Side-chain choices in a minibinder against a Linum LEA-2 domain protein

A site made of β-strands and loops poses a double chemical problem: its polar groups need hydrogen-bond partners once water is displaced, and its nonpolar patches need a close-fitting cover. Here the site belongs to a late embryogenesis abundant protein of the LEA-2 subgroup from Linum, and the binder is an 84-residue minibinder. All structures and binding changes below are computed, and none has been checked by experiment.

Target sequence: MAGMFFLILLFTAFRIKDPHVAVAGLTTTGPQSLRLSNGTAAVGNATVLADVKVRNPNAAAFRFGHGEATIYYGDTVVGEAATPPGRAKAGGTVHMSVAVEISGEKLSGVPQLREDVESGTLMMSCVTRIPGDVKIITKKHMVVKAICAVNYDYATGQVTAGRCAQYIIS

Starting binder: MRVNFHYDERSGAVWLEALDEDGNTLYAAQNPIRLDGLSDEELRRRAEAVWRFLERAARELEASAEDLRRVRERYRRIVRRLRA

This is the structural model for those sequences.
Amino acid sequence: MAGMFFLILLFTAFRIKDPHVAVAGLTTTGPQSLRLSNGTAAVGNATVLADVKVRNPNAAAFRFGHGEATIYYGDTVVGEAATPPGRAKAGGTVHMSVAVEISGEKLSGVPQLREDVESGTLMMSCVTRIPGDVKIITKKHMVVKAICAVNYDYATGQVTAGRCAQYIIS
Amino acid sequence: MRVNFHYDERSGAVWLEALDEDGNTLYAAQNPIRLDGLSDEELRRRAEAVWRFLERAARELEASAEDLRRVRERYRRIVRRLRA
């Protein structure tokens, strides 16, 4: 009985688990202005400040390197950012504040922008890649890829994070 | 708690981290605004904005006054070098 319980505890406690990347909050710090009357919308640059959490459910530290965040509107890259490296302790969570600049020029080049502005919201996606490793018995290298919806409301100027899908690439 | 400041000369990016005594990350803040390749006036304005962002992040983590002074001095040296 005790030996079986100990083996089950070892198996569950030391199994390598996926780190989790989530967006905890978003704010904007830039002007957004669009002219709808005579053609293509004109959008100034905007800065989105993302509060990102990296949760490490593993029994060992998750060491991660510089990550990349790419923001898409349709197929067009409209923003890029780097994320800082770090070390998430066993069972711990790292909070990161990452500023991302969205290019109004690149946004304005997308033909469907006018319709989205008229609907009142702009939906973009953010693809983030964070390389890292966890060592318990053996070292496992992984890239945590997170794809999040990012909604911008032109009436309020608010940015909200939607659902994120997460994948591990080893 | 220890607060460190980093500058990657290749990317022009700056970032700040707060570590516990074992070297685990408690918090990090990165501003992706490149500081290289700017006119002197534009560099001055952007550097101030980047510093205010980093300073606020460090204060929210209750960085010591000594850590804050050390990070500020390192940041100022980098900005002066970029003006050259």
């Amino acid at each position: 009985m005790a030996g079986m319980f100990f083996l089950i505890l070892l198996f569950t406690a030391f199994r390598i688990k996926d780190p989790h990347v989530a967006v905890a909050g978003l704010t904007t710090t830039g002007p957004q202005s669009l002219r709808l009357s005579n053609g293509t919308a004109a959008v100034g640059n905007a800065t989105v400040l993302a509060d990102v959490k990296v949760r490490n459910p593993n029994a060992a530290a998750f060491r991660f390197g510089h990550g990349e965040a790419t923001i898409y509107y349709g197929d067009t890259v409209v923003g890029e950012a780097a994320t800082p490296p770090g070390r998430a302790k066993a069972g711990g969570t790292v909070h990161m504040s990452v500023a991302v600049e969205i290019s109004g020029e690149k946004l304005s080049g997308v033909p469907q922008l006018r319709e989205d502005v008229e609907s009142g919201t702009l939906m973009m996606s953010c693809v983030t890649r964070i390389p890292g490793d966890v060592k318990i018995i053996t070292k496992k290298h992984m890239v945590v890829k997170a794809i999040c919806a990012v909604n911008y409301d032109y009436a309020t100027g608010q940015v909200t994070a939607g659902r994120c899908a997460q994948y591990i690439i080893s | 708690m220890r607060v460190n400041f980093h500058y990657d000369e290749r990317s022009g990016a700056v970032w700040l981290e707060a570590l516990d005594e074992d070297g685990n990350t408690l918090y990090a803040a990165q501003n992706p605004i490149r500081l290289d390749g700017l006119s002197d006036e534009e560099l001055r304005r952007r550097a101030e904005a980047v510093w205010r962002f980093l300073e606020r992040a460090a204060r929210e983590l209750e960085a010591s006054a000594e850590d804050l002074r050390r990070v500020r001095e390192r940041y100022r040296r980098i900005v002066r070098r970029l003006r050259a």

In the starting model, the binder's third strand pairs with the backbone of target His95, Ser97 and Ala99, while the preceding loop meets target Arg87. Each variant is built on, and compared with, the best design so far, called the parent.

1. Histidine in place of Leu26 gets a predicted call of worse. Leu26, on the third strand, only grazes target Thr93, Val94 and His95, and the variant has no reliable bound model. Histidine may support the strand less well than leucine, but such light contacts do not explain the loss. Leucine stays.

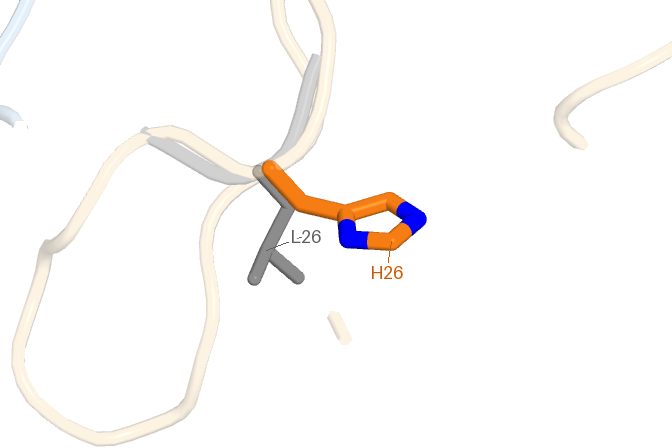
Histidine in place of Leu26, with the old side chain gray and the new one orange; target residues, blue in close-ups, are too distant to appear here. In every panel, a dashed line is a polar contact in that particular model; a bond that most other predictions lack is treated as absent in the text.

2. With tyrosine in place of Asn24 and isoleucine in place of Thr25, the variant is predicted to underperform the parent. In this binder loop, Asn24 hydrogen-bonds to target Arg87, and Thr25 bonds to that arginine's backbone through both main chain and side chain. The variant cannot be placed with confidence. Isoleucine's lack of a hydroxyl is a plausible cost, though either mutation could be responsible. Both are dropped.

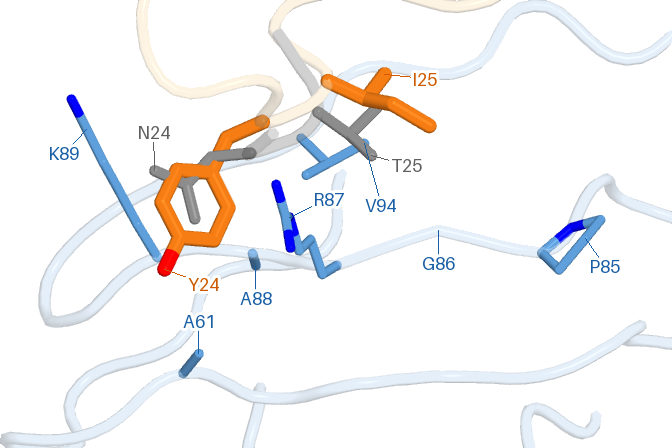
Tyrosine in place of Asn24 and isoleucine in place of Thr25, near target Arg87, Lys89 and Val94.

3. Putting phenylalanine in place of Gln30 should make binding tighter. Either residue at this third-strand position lies against target Ala82, Thr83 and Pro84 and pairs with the backbone of Ser97 and Ala99. The ring may cover that largely nonpolar patch better than an amide, even though binder Tyr27 loses its hydrogen bond to target Ser97 and binder Phe53 loses its contact there. This becomes the parent.

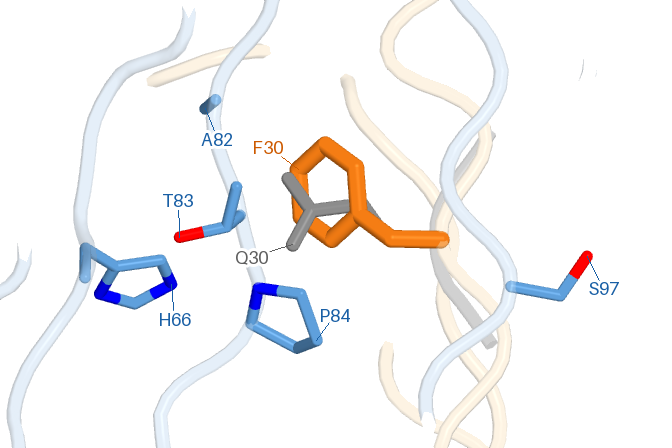
Phenylalanine in place of Gln30, beside target Ala82, Thr83 and Pro84.

4. As for threonine in place of Asp20 and phenylalanine in place of Thr25, predicted binding ends up far worse. Asp20, in a binder loop, only brushes target Lys89, whereas Thr25 bonds to target Arg87 and rests on Val94. No trustworthy complex emerges. Trading a small hydrogen-bonding side chain for a bulky ring is the likelier cause, but it is not isolated. The parent stands.

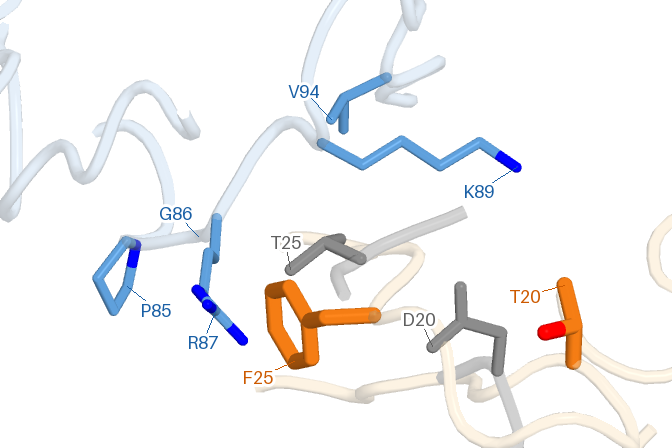
Threonine in place of Asp20 and phenylalanine in place of Thr25, overlaid on the parent's pose near target Arg87, Lys89 and Val94.

5. According to the prediction, the variant with arginine in place of Ser11 binds far better than the parent. The loop serine makes no lasting target contact, while arginine lies against target His66. Its length probably lets it reach an imidazole ring that serine cannot. Arg11 is carried forward.

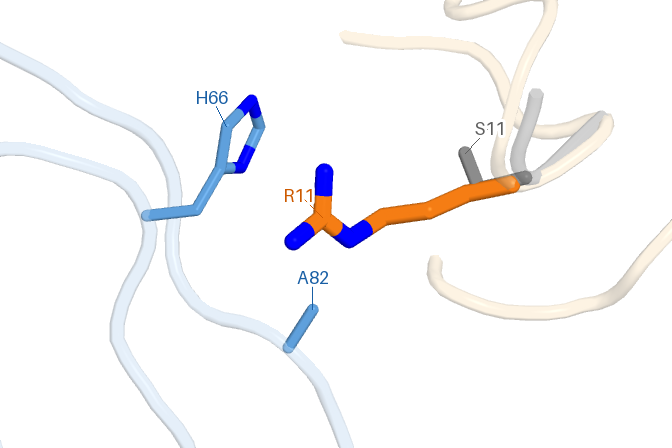
Arginine in place of Ser11, with target His66 and Ala82.

6. With tyrosine in place of Thr25 and threonine in place of Tyr27, computed affinity is greatly diminished. In the parent, Thr25 holds the backbone of target Arg87, and Tyr27 on the third strand covers target His95 and Ser97. The variant's placement is uncertain. It may both crowd the loop and uncover the target strand, and neither mutation is kept.

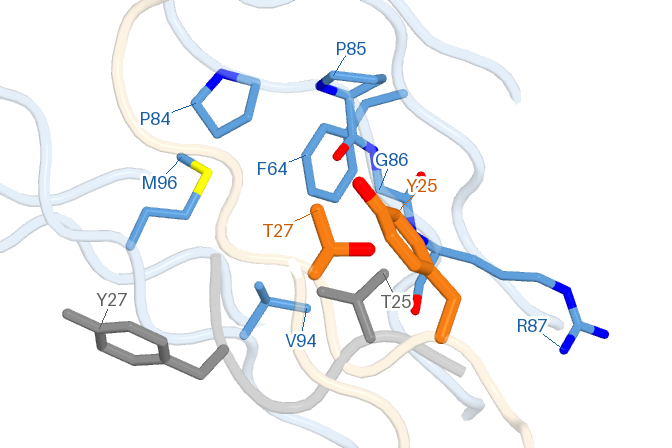
Tyrosine in place of Thr25 and threonine in place of Tyr27, overlaid on the parent's pose near target Arg87, Val94 and Met96.

7. For glutamine in place of Phe30, the predicted call is far worse. The parent's ring sits on target Ala82 and Pro84, and without it no convincing bound arrangement appears. This agrees in direction with variant 3 and suggests that this parent leans heavily on the ring's packing. Phe30 stays.

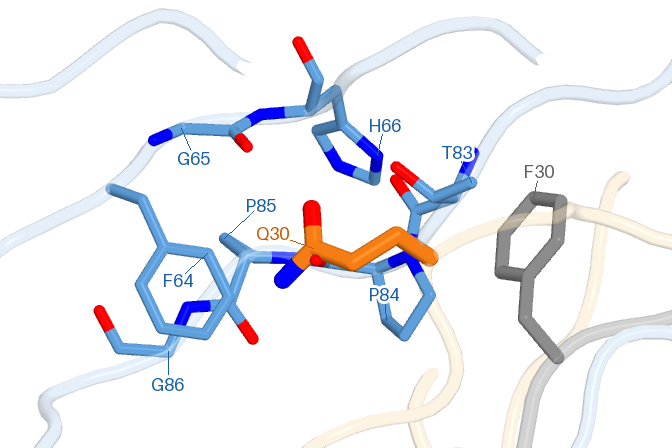
Glutamine in place of Phe30, overlaid on the parent's pose near target His66, Thr83 and Pro84.

8. Glycine in place of Pro32, together with lysine in place of Leu43, is predicted to outperform the parent. Pro32 on the third strand touches target Ala81 and Ala99, contacts that glycine gives up. Binder position 43, on the first helix, has no steady contact either way. Elsewhere, binder Trp15 gains packing against target His66, and binder Phe30 against target Thr83. Removing proline may let the strand settle, but neither mutation can be credited alone. Both are kept.

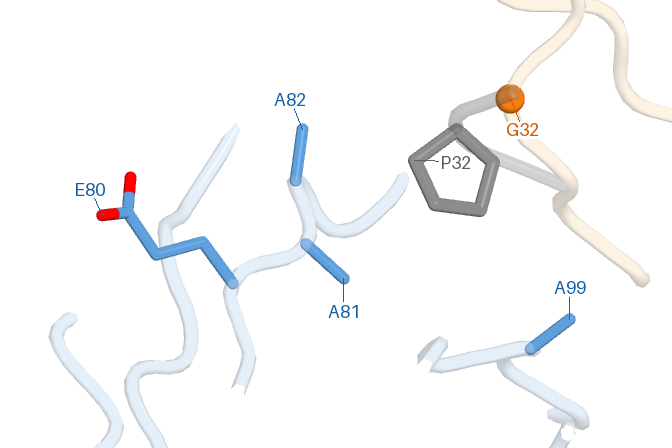
Glycine in place of Pro32, near target Ala81 and Ala99.

9. Putting glutamine in place of Phe30 in this new parent should leave binding about the same. Glutamine keeps the backbone pairing and the contacts with target Ala82 and Pro84, but loses Thr83 and Val98. Binder Asp8 gains a hydrogen bond to target His66, which may compensate. Given variant 7, the ring's value appears to depend on the surrounding sequence. The parent keeps Phe30.

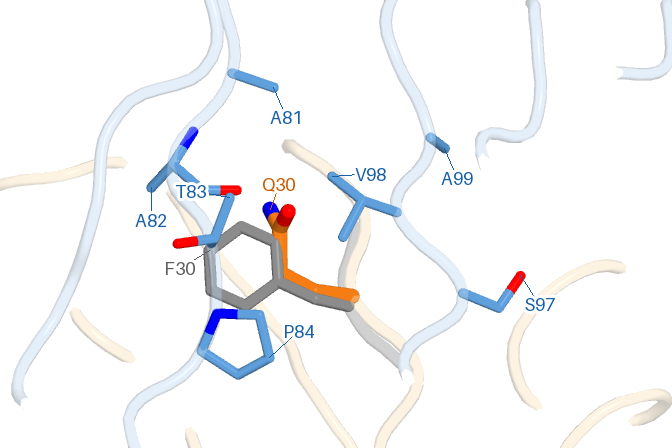
Glutamine in place of Phe30, with target Ala82, Pro84, Ser97 and Ala99.

10. As for proline in place of Ala28, the modelled binder ends up binding far worse. Ala28, within the third strand, touches target Pro84 and pairs with the backbone of His95 and Ser97. The variant has no dependable bound model. Proline lacks an amide hydrogen and restricts the backbone, so it probably breaks that pairing. Alanine stays.

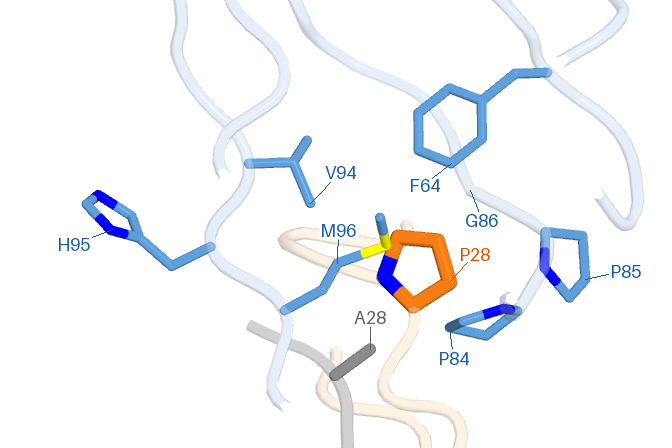
Proline in place of Ala28, overlaid on the parent's pose near target Pro84, His95 and Met96.

11. By the prediction, alanine in place of both Arg11 and Arg46 gives far weaker binding than the parent's. Binder Arg11 loses its packing on target His66, and helical Arg46 its faint contact with target Thr47. The binder also shifts, and its Asn31 leaves target Ala99. Variant 5 points to position 11 as the main cause, though position 46 may contribute. Both arginines stay.

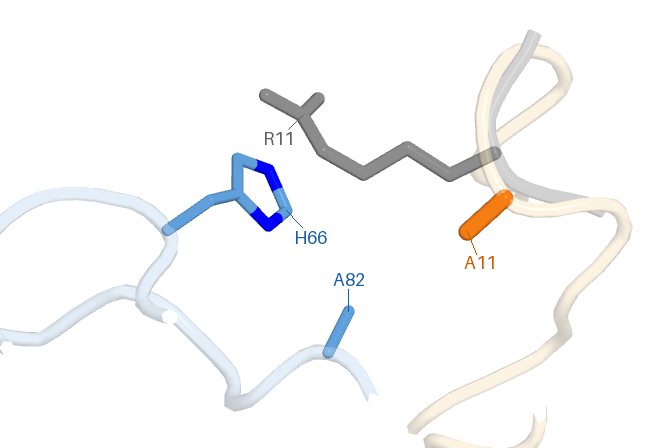
Alanine in place of Arg11, with target His66 and Ala82.

12. With leucine in place of Phe5 and tyrosine in place of Phe30, computed affinity improves on the parent's. Binder position 5, on the first strand, has no persistent target contact before or after. Tyr30 retains the backbone pairing and the packing on target Ala82, Pro84 and Val98, but not Thr83. The contacts do not explain the gain, and the two mutations go forward together.

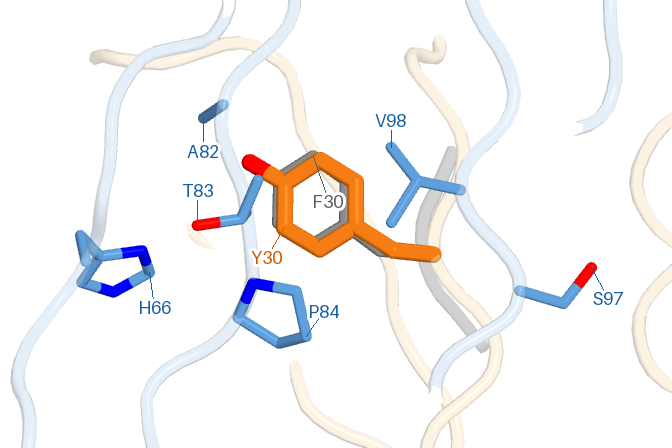
Tyrosine in place of Phe30, with target Ala82, Pro84 and Val98.

13. Tryptophan in place of Thr25 draws a predicted call of far worse. The indole lies against target Pro85, Gly86 and Val94, but threonine's hydrogen bonds to target Arg87 disappear. Binder Tyr30 also loses target Val98, while binder Asp8 gains a bond to target His66. The added surface apparently cannot repay the lost loop bonds. Threonine stays.

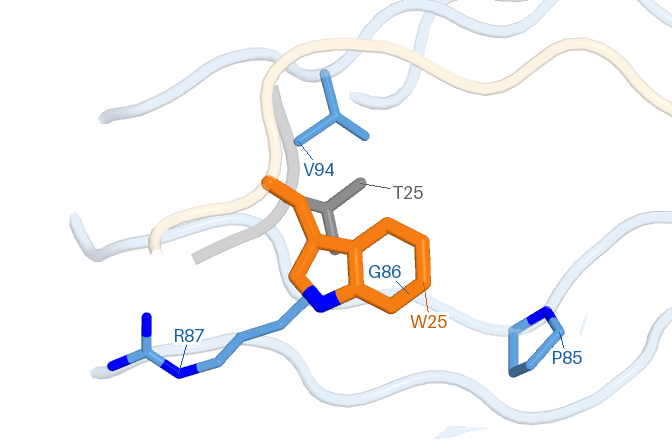
Tryptophan in place of Thr25, with target Pro85, Gly86, Arg87 and Val94.

14. Glutamate in place of Asn31 is expected to underperform the parent. Both residues touch target Ala99 from the third strand, but the neighbouring binder Tyr30 loses contact with target Val98. A carboxylate may be costly to desolvate beside this nonpolar surface. Asparagine stays.

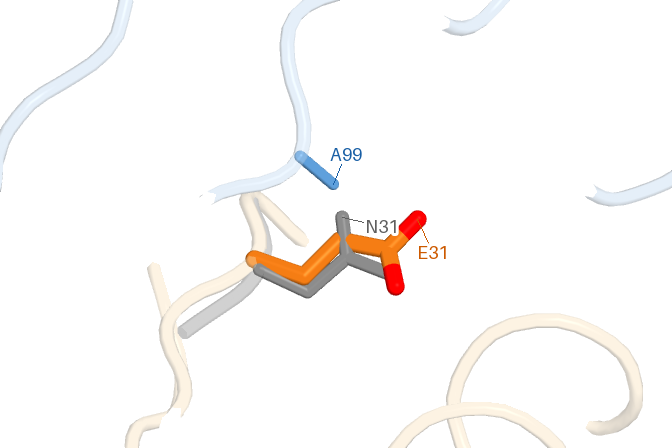
Glutamate in place of Asn31, beside target Ala99.

15. Introducing tyrosine in place of Asn24 should make little difference to binding. The hydrogen bond to target Arg87 gives way to packing on Ala61 and Arg87, and contact with target Lys89 persists. Binder Asp20 also gains a salt bridge to that lysine. The exchange seems even, which points toward isoleucine as the problem in variant 2, although the parent differs. Asn24 stays.

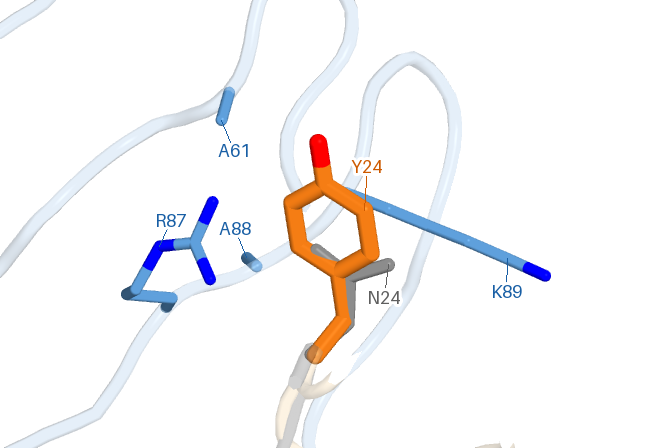
Tyrosine in place of Asn24, with target Ala61, Arg87 and Lys89.

The best design overall is variant 12, which differs from the start by Leu5, Arg11, Tyr30, Gly32 and Lys43. It is predicted to bind far better than the start, with a confidently modelled interface.

Final binder: MRVNLHYDERRGAVWLEALDEDGNTLYAAYNGIRLDGLSDEEKRRRAEAVWRFLERAARELEASAEDLRRVRERYRRIVRRLRA

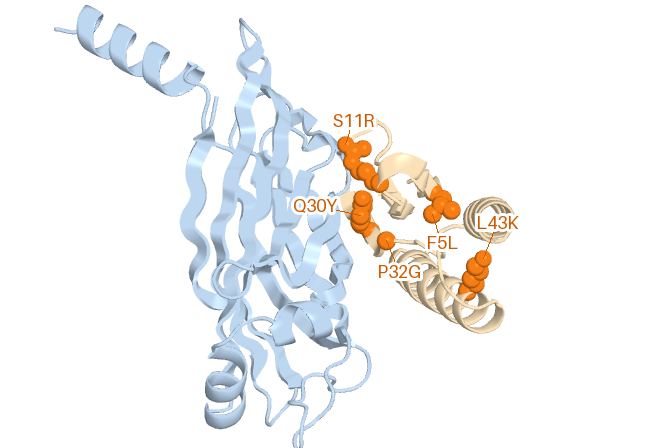
The final complex, with the target pale blue, the binder pale orange and side chains that differ from the start as orange spheres.

The predictions favor a binder strand whose backbone, at positions 26, 28 and 30, pairs with target His95, Ser97 and Ala99. They prefer leucine at 26, alanine at 28 and, depending on context, an aromatic ring at 30 over target Ala82 and Pro84. They also favor a small hydroxyl-bearing threonine at binder position 25 against target Arg87, and a long arginine at 11 reaching target His66. Binder Trp15, Tyr27 and Phe53 add aromatic packing, though none is tested alone, and position 24 accepts asparagine or tyrosine. The models argue against bulky rings at 25, histidine at 26, proline at 28 and glutamate at 31.